# Designing a minibinder for a bacterial YbhB/YbcL family protein

The target is a bacterial Raf kinase inhibitor-like protein of the YbhB/YbcL family: MKLESDAFSANGTIPSKYTCDRQDFSPPLKWDAPPTGTQSLALIVDDPDAPMGTFVHWVLYDLPTEITNLPEAVPNDATLASGGTQGKNDFGKLGYGGPCPPSGTHRYFFKLYALDRYLELASGATKEQLEAAMNGHILAAAELIGRYSRQR

The starting design is a 90-residue minibinder: QDDLDDEDDESDVGQVGEGNYSRAYQRRQLRRLKRLARMFIRLIKQVPEGSQSYEYYRIQIIRTLRAYRFVFGLRAMRRLRRKILRQLAQ

Backbone model:
């Protein structure tokens, strides 16, 4: 299972349109087939380089296995029309909030998980709650790293 | 100059926070947290209220205060918060 974006290469620069310097909507993502037995997908986006510890930018779970991509600008709703439920990021809001490094270049980890079940968590779960629910149910994981520094 | 100079450093070191920390650890955290607070105050004043950058810096200030409370206690955190609010009002 492999996670990619049409907007940036692995370890490449995230375009500013997906960051606090511009429109701040989510980048497009795509992945190949998850392993046999996958029942749902989950996504966590976080920044371990943030000055007060890891900053969570996106929590998304219960994605149907039929979905092999996300378009840019996923709405910050509790649920997606295609299926899937959005959790709470570290801004305290649902869905995606983009890179906003106060200084230097930060790494943003897009982490996709293939799970052997639907988790059926309500909207607004934190990263910690999602990780606890995924424990023992992860069949595969994929990672895409993007980088960003402020454009000033 | 800002009100976040080190005048209050001595009064906060040695206070019991939510953890039971050594004075050496507390001095390191005092320096780190004050530096971060000054940085985020400077940055938040450079961006429009309601912007995405403003929201990020606001959250980081709240996280800095939470960490300060954990190390030095609620009273110390409230003193730092008052100083931050005065700086933001300037």
């Amino acid at each position: 299972m492999k996670l990619e974006s049409d907007a940036f290469s692995a370890n490449g620069t995230i375009p500013s349109k997906y960051t606090c310097d511009r429109q701040d909507f989510s980048p497009p993502l795509k992945w190949d087939a998850p392993p046999t037995g996958t029942q749902s997908l989950a996504l966590i986006v976080d920044d371990p380089d943030a000055p007060m510890g890891t900053f969570v930018h996106w929590v998304l779970y219960d994605l149907p296995t039929e979905i092999t991509n996300l378009p840019e600008a996923v709405p910050n709703d509790a649920t997606l029309a295609s299926g899937g439920t959005q959790g709470k990021n570290d801004f305290g809001k649902l869905g995606y909030g983009g890179p906003c490094p106060p200084s230097g270049t930060h790494r943003y980890f897009f982490k996709l998980y293939a799970l052997d079940r639907y988790l059926e968590l309500a909207s607004g779960a934190t990263k910690e709650q999602l990780e606890a629910a995924m424990n023992g149910h992860i069949l595969a994981a994929a990672e895409l790293i993007g980088r960003y520094s402020r454009q000033r | 100059q800002d009100d976040l100079d080190d005048e209050d450093d001595e009064s906060d070191v040695g206070q019991v926070g939510e953890g039971n920390y050594s004075r050496a650890y507390q001095r390191r955290q005092l320096r780190r947290l004050k530096r971060l607070a000054r940085m985020f105050i400077r940055l938040i004043k450079q961006v429009p209220e309601g912007s995405q950058s403003y929201e990020y810096y606001r959250i980081q200030i709240i996280r800095t205060l939470r960490a300060y409370r954990f190390v030095f206690g609620l009273r110390a955190m409230r003193r730092l918060r008052r100083k931050i609010l005065r700086q933001l009002a300037q």

The site consists mostly of target loops, along with the strand residue F55. Binder helix 1 lies against target P51, M52 and P102. Binder helix 2 also meets target M52 and P102, and reaches C20, D24, F55, D90, F91, C100 and R150. Every structure and outcome here is a computational prediction, and none comes from an assay. All mutations are in the binder, and each round builds on the best design so far.

## The face around target P51 and P102

Round 1 introduces L33Y/M39V/F40K, and binding is expected to decrease sharply. The variant cannot be placed reliably on the target. In the starting design, binder L33 rests on target M52, M39 on target P102, and F40 on both target P51 and P102. Lysine brings a charge to this nonpolar surface, a plausible cost, although the three effects cannot be separated.

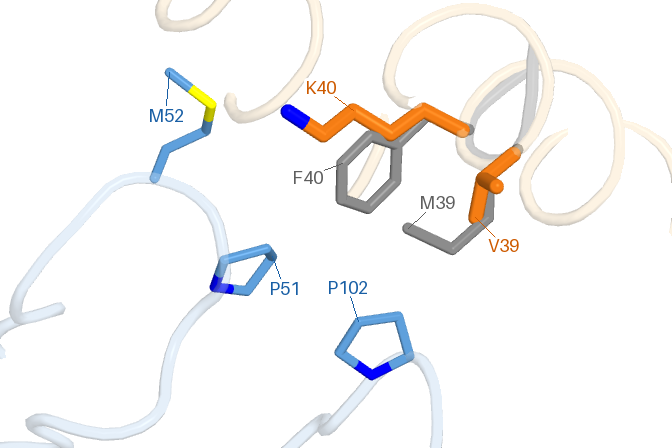
F40K and M39V, laid onto the earlier design's pose near target P51, M52 and P102, with old side chains gray, new ones orange and target residues blue. In every panel, a dashed line is a polar contact in that particular model; some don't hold up in repeat predictions, and the text doesn't count them.

In round 2, with F40E alone, the binder is predicted to end up binding far worse, with no dependable pose. Aromatic rings stack well against prolines, so the likely explanation is that glutamate removes a ring suited to target P51 and P102 and offers a charge they cannot satisfy.

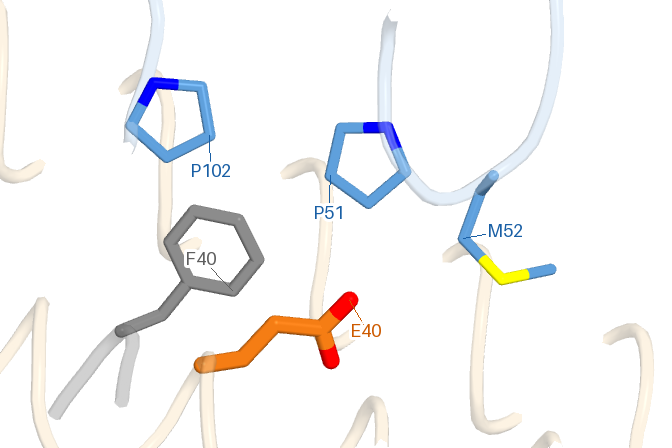
F40E beside target P51, M52 and P102.

Round 3 tries F40Y/Y56K, and the result is a steep decline in predicted binding. No convincing complex emerges. Binder Y56 ordinarily nestles among target F55, F91, C100 and P102, where lysine would be a poor substitute for a ring. That change could mask whatever the added hydroxyl does at binder position 40.

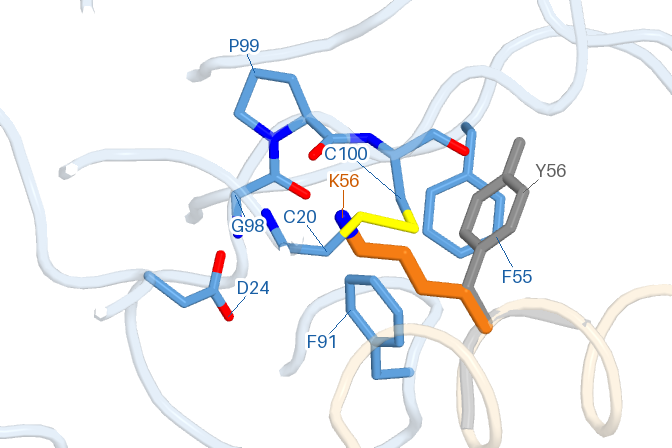
Y56K, laid onto the earlier design's pose, near target F55, F91 and C100.

Round 4 compares F40I/Y57F/T64V with the starting design, and the better predicted binder is the starting design, by far. The variant's placement is uncertain. Binder Y57 touches target P102 and hydrogen-bonds to target R150, using a hydroxyl that phenylalanine lacks. Isoleucine also removes the ring at binder position 40, while binder T64 had only grazed target M52. The individual costs are unknown.

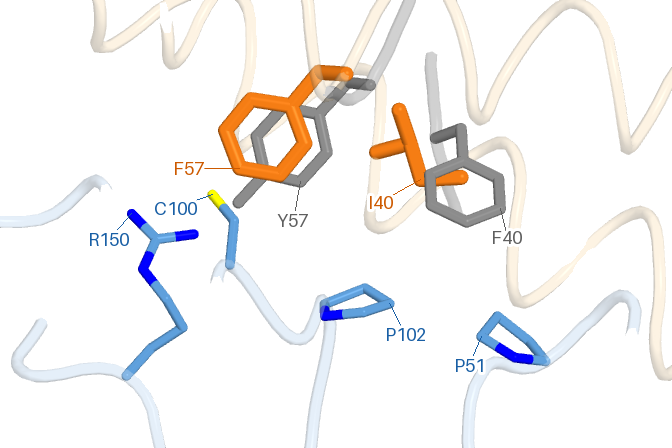
Y57F and F40I with target P51, C100, P102 and R150.

For R32W/Y57R in round 5, the computed verdict is severe impairment. The model finds no trustworthy pose. Binder R32 had donated a hydrogen bond to the backbone of target P51, and Y57 had bonded to target R150. An arginine at binder position 57 might repel R150, though the bulky tryptophan could also be responsible.

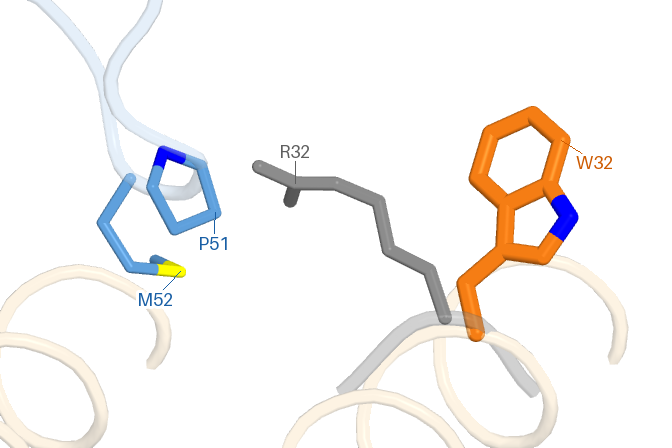
R32W, laid onto the earlier design's pose, beside target P51 and M52.

With L33F/Y56F in round 6, binding is expected to fall far below that of the starting design. Both mutations look conservative, yet the binder has no well-defined position on the target. Phenylalanine may be too large where binder L33 meets target M52, or the hydroxyl of binder Y56 may matter in a way its original contacts do not reveal.

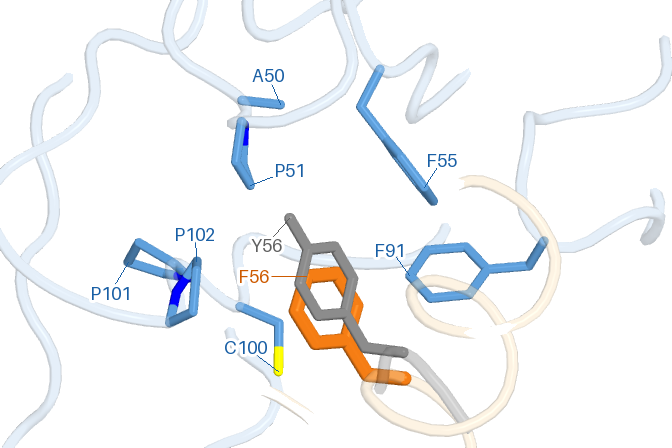
Y56F, laid onto the earlier design's pose, among target F55, F91, C100 and P102.

## The edge at target P51 and M52

In round 7, T64I leaves the binder with better predicted binding. Threonine only brushed target M52, whereas isoleucine sits against it, and binder L36 gains contact with target P51. A larger, wholly nonpolar side chain probably suits the methionine better and helps this edge close. T64I is carried forward.

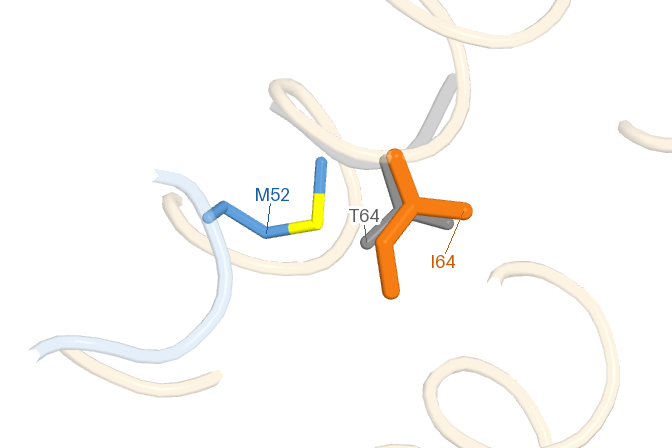
T64I next to target M52.

Round 8 introduces R32Y and gives a decline in predicted binding. Tyrosine hydrogen-bonds to the backbone of target P51 just as arginine did, so the contacts do not explain the difference. Arginine's reach or charge may contribute, and it stays.

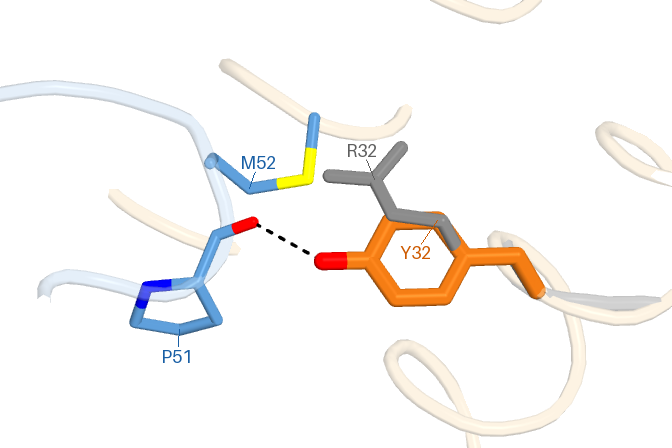
R32Y beside target P51 and M52.

## The surface around target F55 and F91

Round 9 sets Y56L against the best design so far, and the prediction strongly favors the existing design. The variant has no reliable pose. This single mutation shows that being hydrophobic is not enough at binder position 56. Leucine probably cannot span target F55, F91, C100 and P102 as tyrosine does.

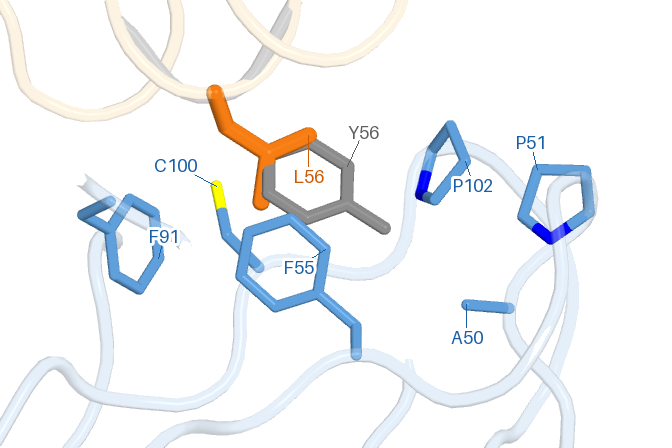
Y56L among target F55, F91, C100 and P102.

For L43F/Y56M/I59R in round 10, the modelled verdict is a large impairment. The complex is again poorly defined. Binder L43 had leaned on target P102, and I59 on target F55 and F91. Losing Y56 may be explanation enough, but placing arginine beside those rings and enlarging binder residue 43 could add to the cost.

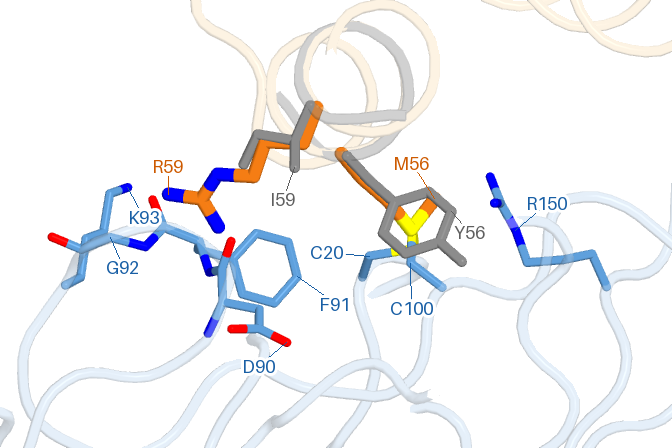
Y56M and I59R, laid onto the earlier design's pose, near target D90, F91, K93 and C100.

With L36A/Q52M/Y56D in round 11, binding is expected to drop steeply, and no credible pose is found. Alanine shortens the binder side chain that touched target P51, methionine replaces the glutamine beside target C20 and D24, and aspartate puts a small, charged group where the Y56 ring sat. The last is the likeliest culprit, so little can be concluded about the others.

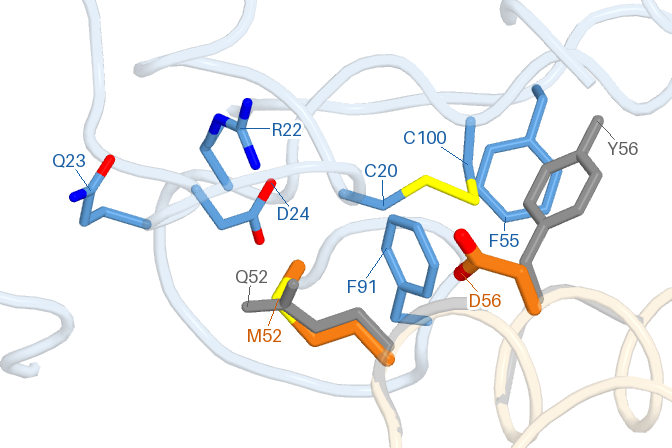
Y56D and Q52M, laid onto the earlier design's pose, near target C20, D24, F55 and F91.

## Along helix 2, from target C20 to D90

In round 12, Q52L/I59V/R63W produces a binder that is predicted to bind better. Binder L52 keeps the contacts with target C20 and D24 and adds F91 and G98. The smaller V59 retains target F55 but lets go of F91. Binder W63 gives up arginine's salt bridge with target D90 and its hydrogen bond to the target T54 backbone, and instead lies across target M52, T54, F55 and D90.

Broader nonpolar contact seems to outweigh the lost polar bonds, although no single mutation can claim the gain. All three are carried forward.

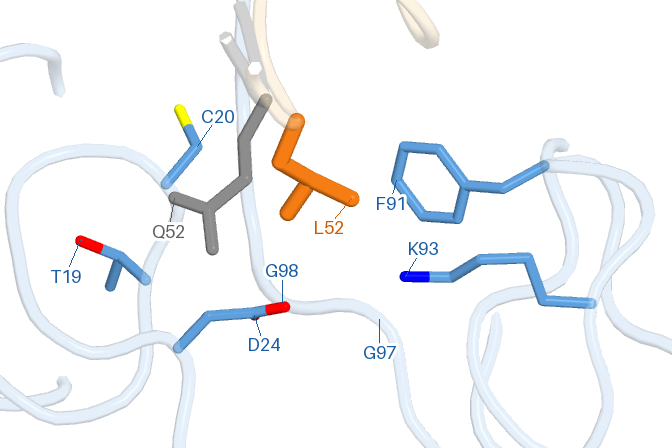
Q52L with target C20, D24, F91, G97 and G98.

Round 13 introduces S53I, and predicted binding declines. Serine's hydrogen bond to target R150 gives way to isoleucine's contacts with target C20 and C100. Meanwhile, binder M39 and L43 lose target P102, and binder L52 loses target G98. The larger side chain may be wedging the binder away from its other contacts.

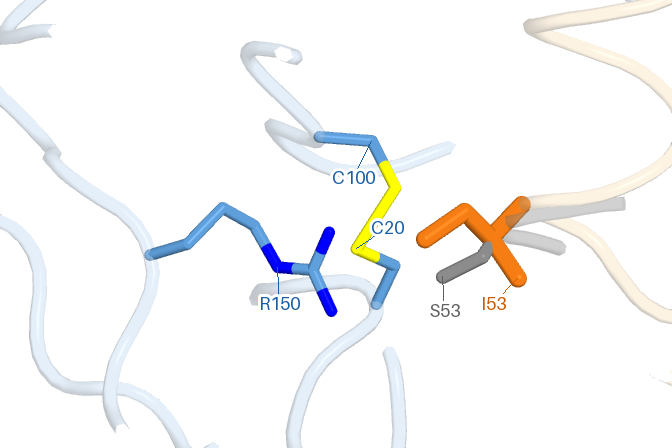
S53I near target C20, C100 and R150.

Round 14 compares R32K/F40L/L52F with the best design so far, and the variant is the weaker predicted binder. Binder K32 only skims target P51, without the backbone hydrogen bond. Binder L40 loses target P51 and scarcely reaches P102. Binder F52 keeps target C20 and D24 but trades F91 and G98 for Q23. Each position gives something up, so the cost may be shared.

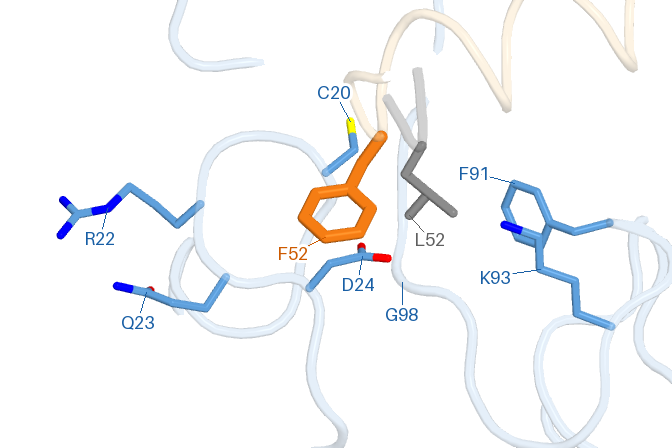
L52F near target C20, Q23, D24, F91 and G98.

For R58K in round 15, the computed verdict is essentially no change. Arginine made only glancing contact with target F91, and lysine makes no consistent contact with the target. A swap that preserves charge at the rim probably matters little. The best design so far keeps R58.

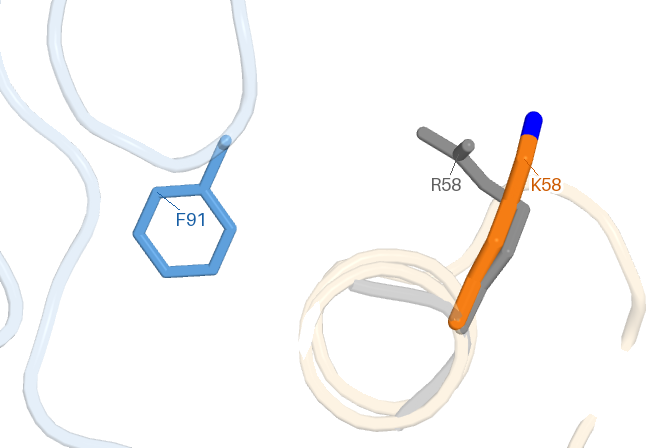
R58K near target F91.

## Helix 2 beside the target P51–M52 loop

With V13D/Q60E in round 16, binding is expected to increase. Binder residue 13 lies in a loop and has no lasting target contact before or after. Binder Q60, which by now rests on target M52, becomes a glutamate that touches target P51 as well. That wider contact is a plausible source of the gain, but an indirect effect of V13D or the added negative charge cannot be excluded. Both mutations are carried forward.

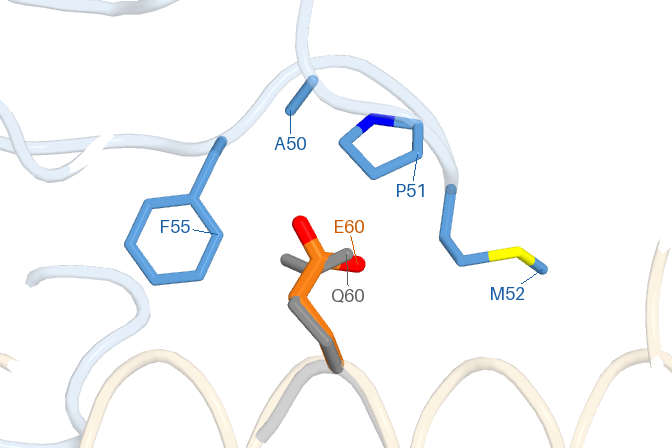
Q60E with target A50, P51, M52 and F55.

In round 17, L43Y/V47H/E60D leaves the binder with worse predicted binding. Binder Y43 still meets target P102, and H47, in a loop previously clear of the target, just reaches target R150. The shorter D60 loses target P51 and M52 and only grazes F55.

Elsewhere, binder Y56 gains contact with target C20 and D24, including a hydrogen bond to D24. However, binder R32 loses its bond to target P51, M39 loses target P102, and L52 loses target F91. The binder appears to shift, perhaps because aspartate lacks glutamate's reach, though the other mutations may contribute.

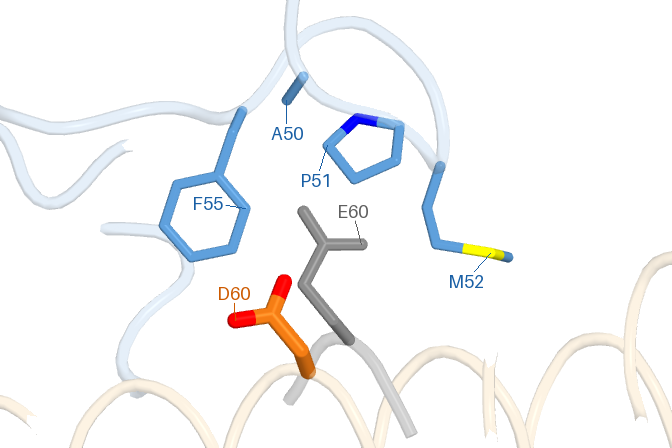
E60D with target A50, P51, M52 and F55.

Round 18 introduces L36V/L52F/I64D and gives a large decline in predicted binding, with no secure pose. Valine shortens the binder side chain against target P51, and phenylalanine replaces a leucine fitted among target C20, D24, F91, G97 and G98. Aspartate puts a charge against target M52. This is a reasonable suspect given the benefit of T64I, but it is not tested alone.

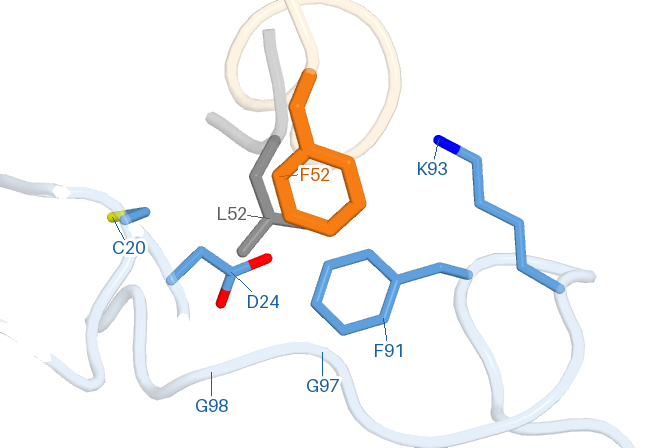
L52F, laid onto the earlier design's pose, near target C20, D24, F91, G97 and G98.

## The complete interface

The best design overall comes from round 16 and carries V13D/Q52L/I59V/Q60E/R63W/T64I. It is predicted to bind far better than the starting design, and its interface is modelled with confidence.

Its sequence is: QDDLDDEDDESDDGQVGEGNYSRAYQRRQLRRLKRLARMFIRLIKQVPEGSLSYEYYRVEIIWILRAYRFVFGLRAMRRLRRKILRQLAQ

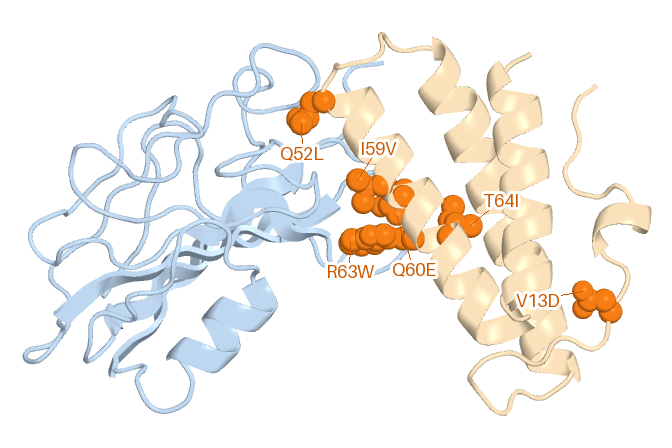
The final complex, with the target pale blue, the binder pale orange and the side chains that differ from the start as orange spheres.

## What this target wants from a binder

The predictions favor a largely nonpolar face built around binder F40, against target P51 and P102, and binder Y56, among target F55, F91, C100 and P102. Every variant that replaces either ring fares worse, although only F40E and Y56L isolate the effect. Binder L33, L36, M39 and L43 complete the cover over target M52 and the prolines.

Along helix 2, the predictions favor isoleucine at binder position 64 against target M52. They also favor, as a set, binder L52 near target F91 and G98, V59 against target F55, and W63 across target M52, F55 and D90. At binder position 60, the favored design has a glutamate long enough to reach target P51 and M52.

The polar contacts worth preserving are those of binder R32 with the target P51 backbone, and of a small serine at 53 and a tyrosine at 57 with target R150, although the serine's bond is not evident in the final model. The predictions argue against charge in place of the central rings, extra bulk at binder position 53 and, less certainly, phenylalanine at 52 or aspartate at 60 or 64. A new contact appears most useful when the rest of the binder stays seated.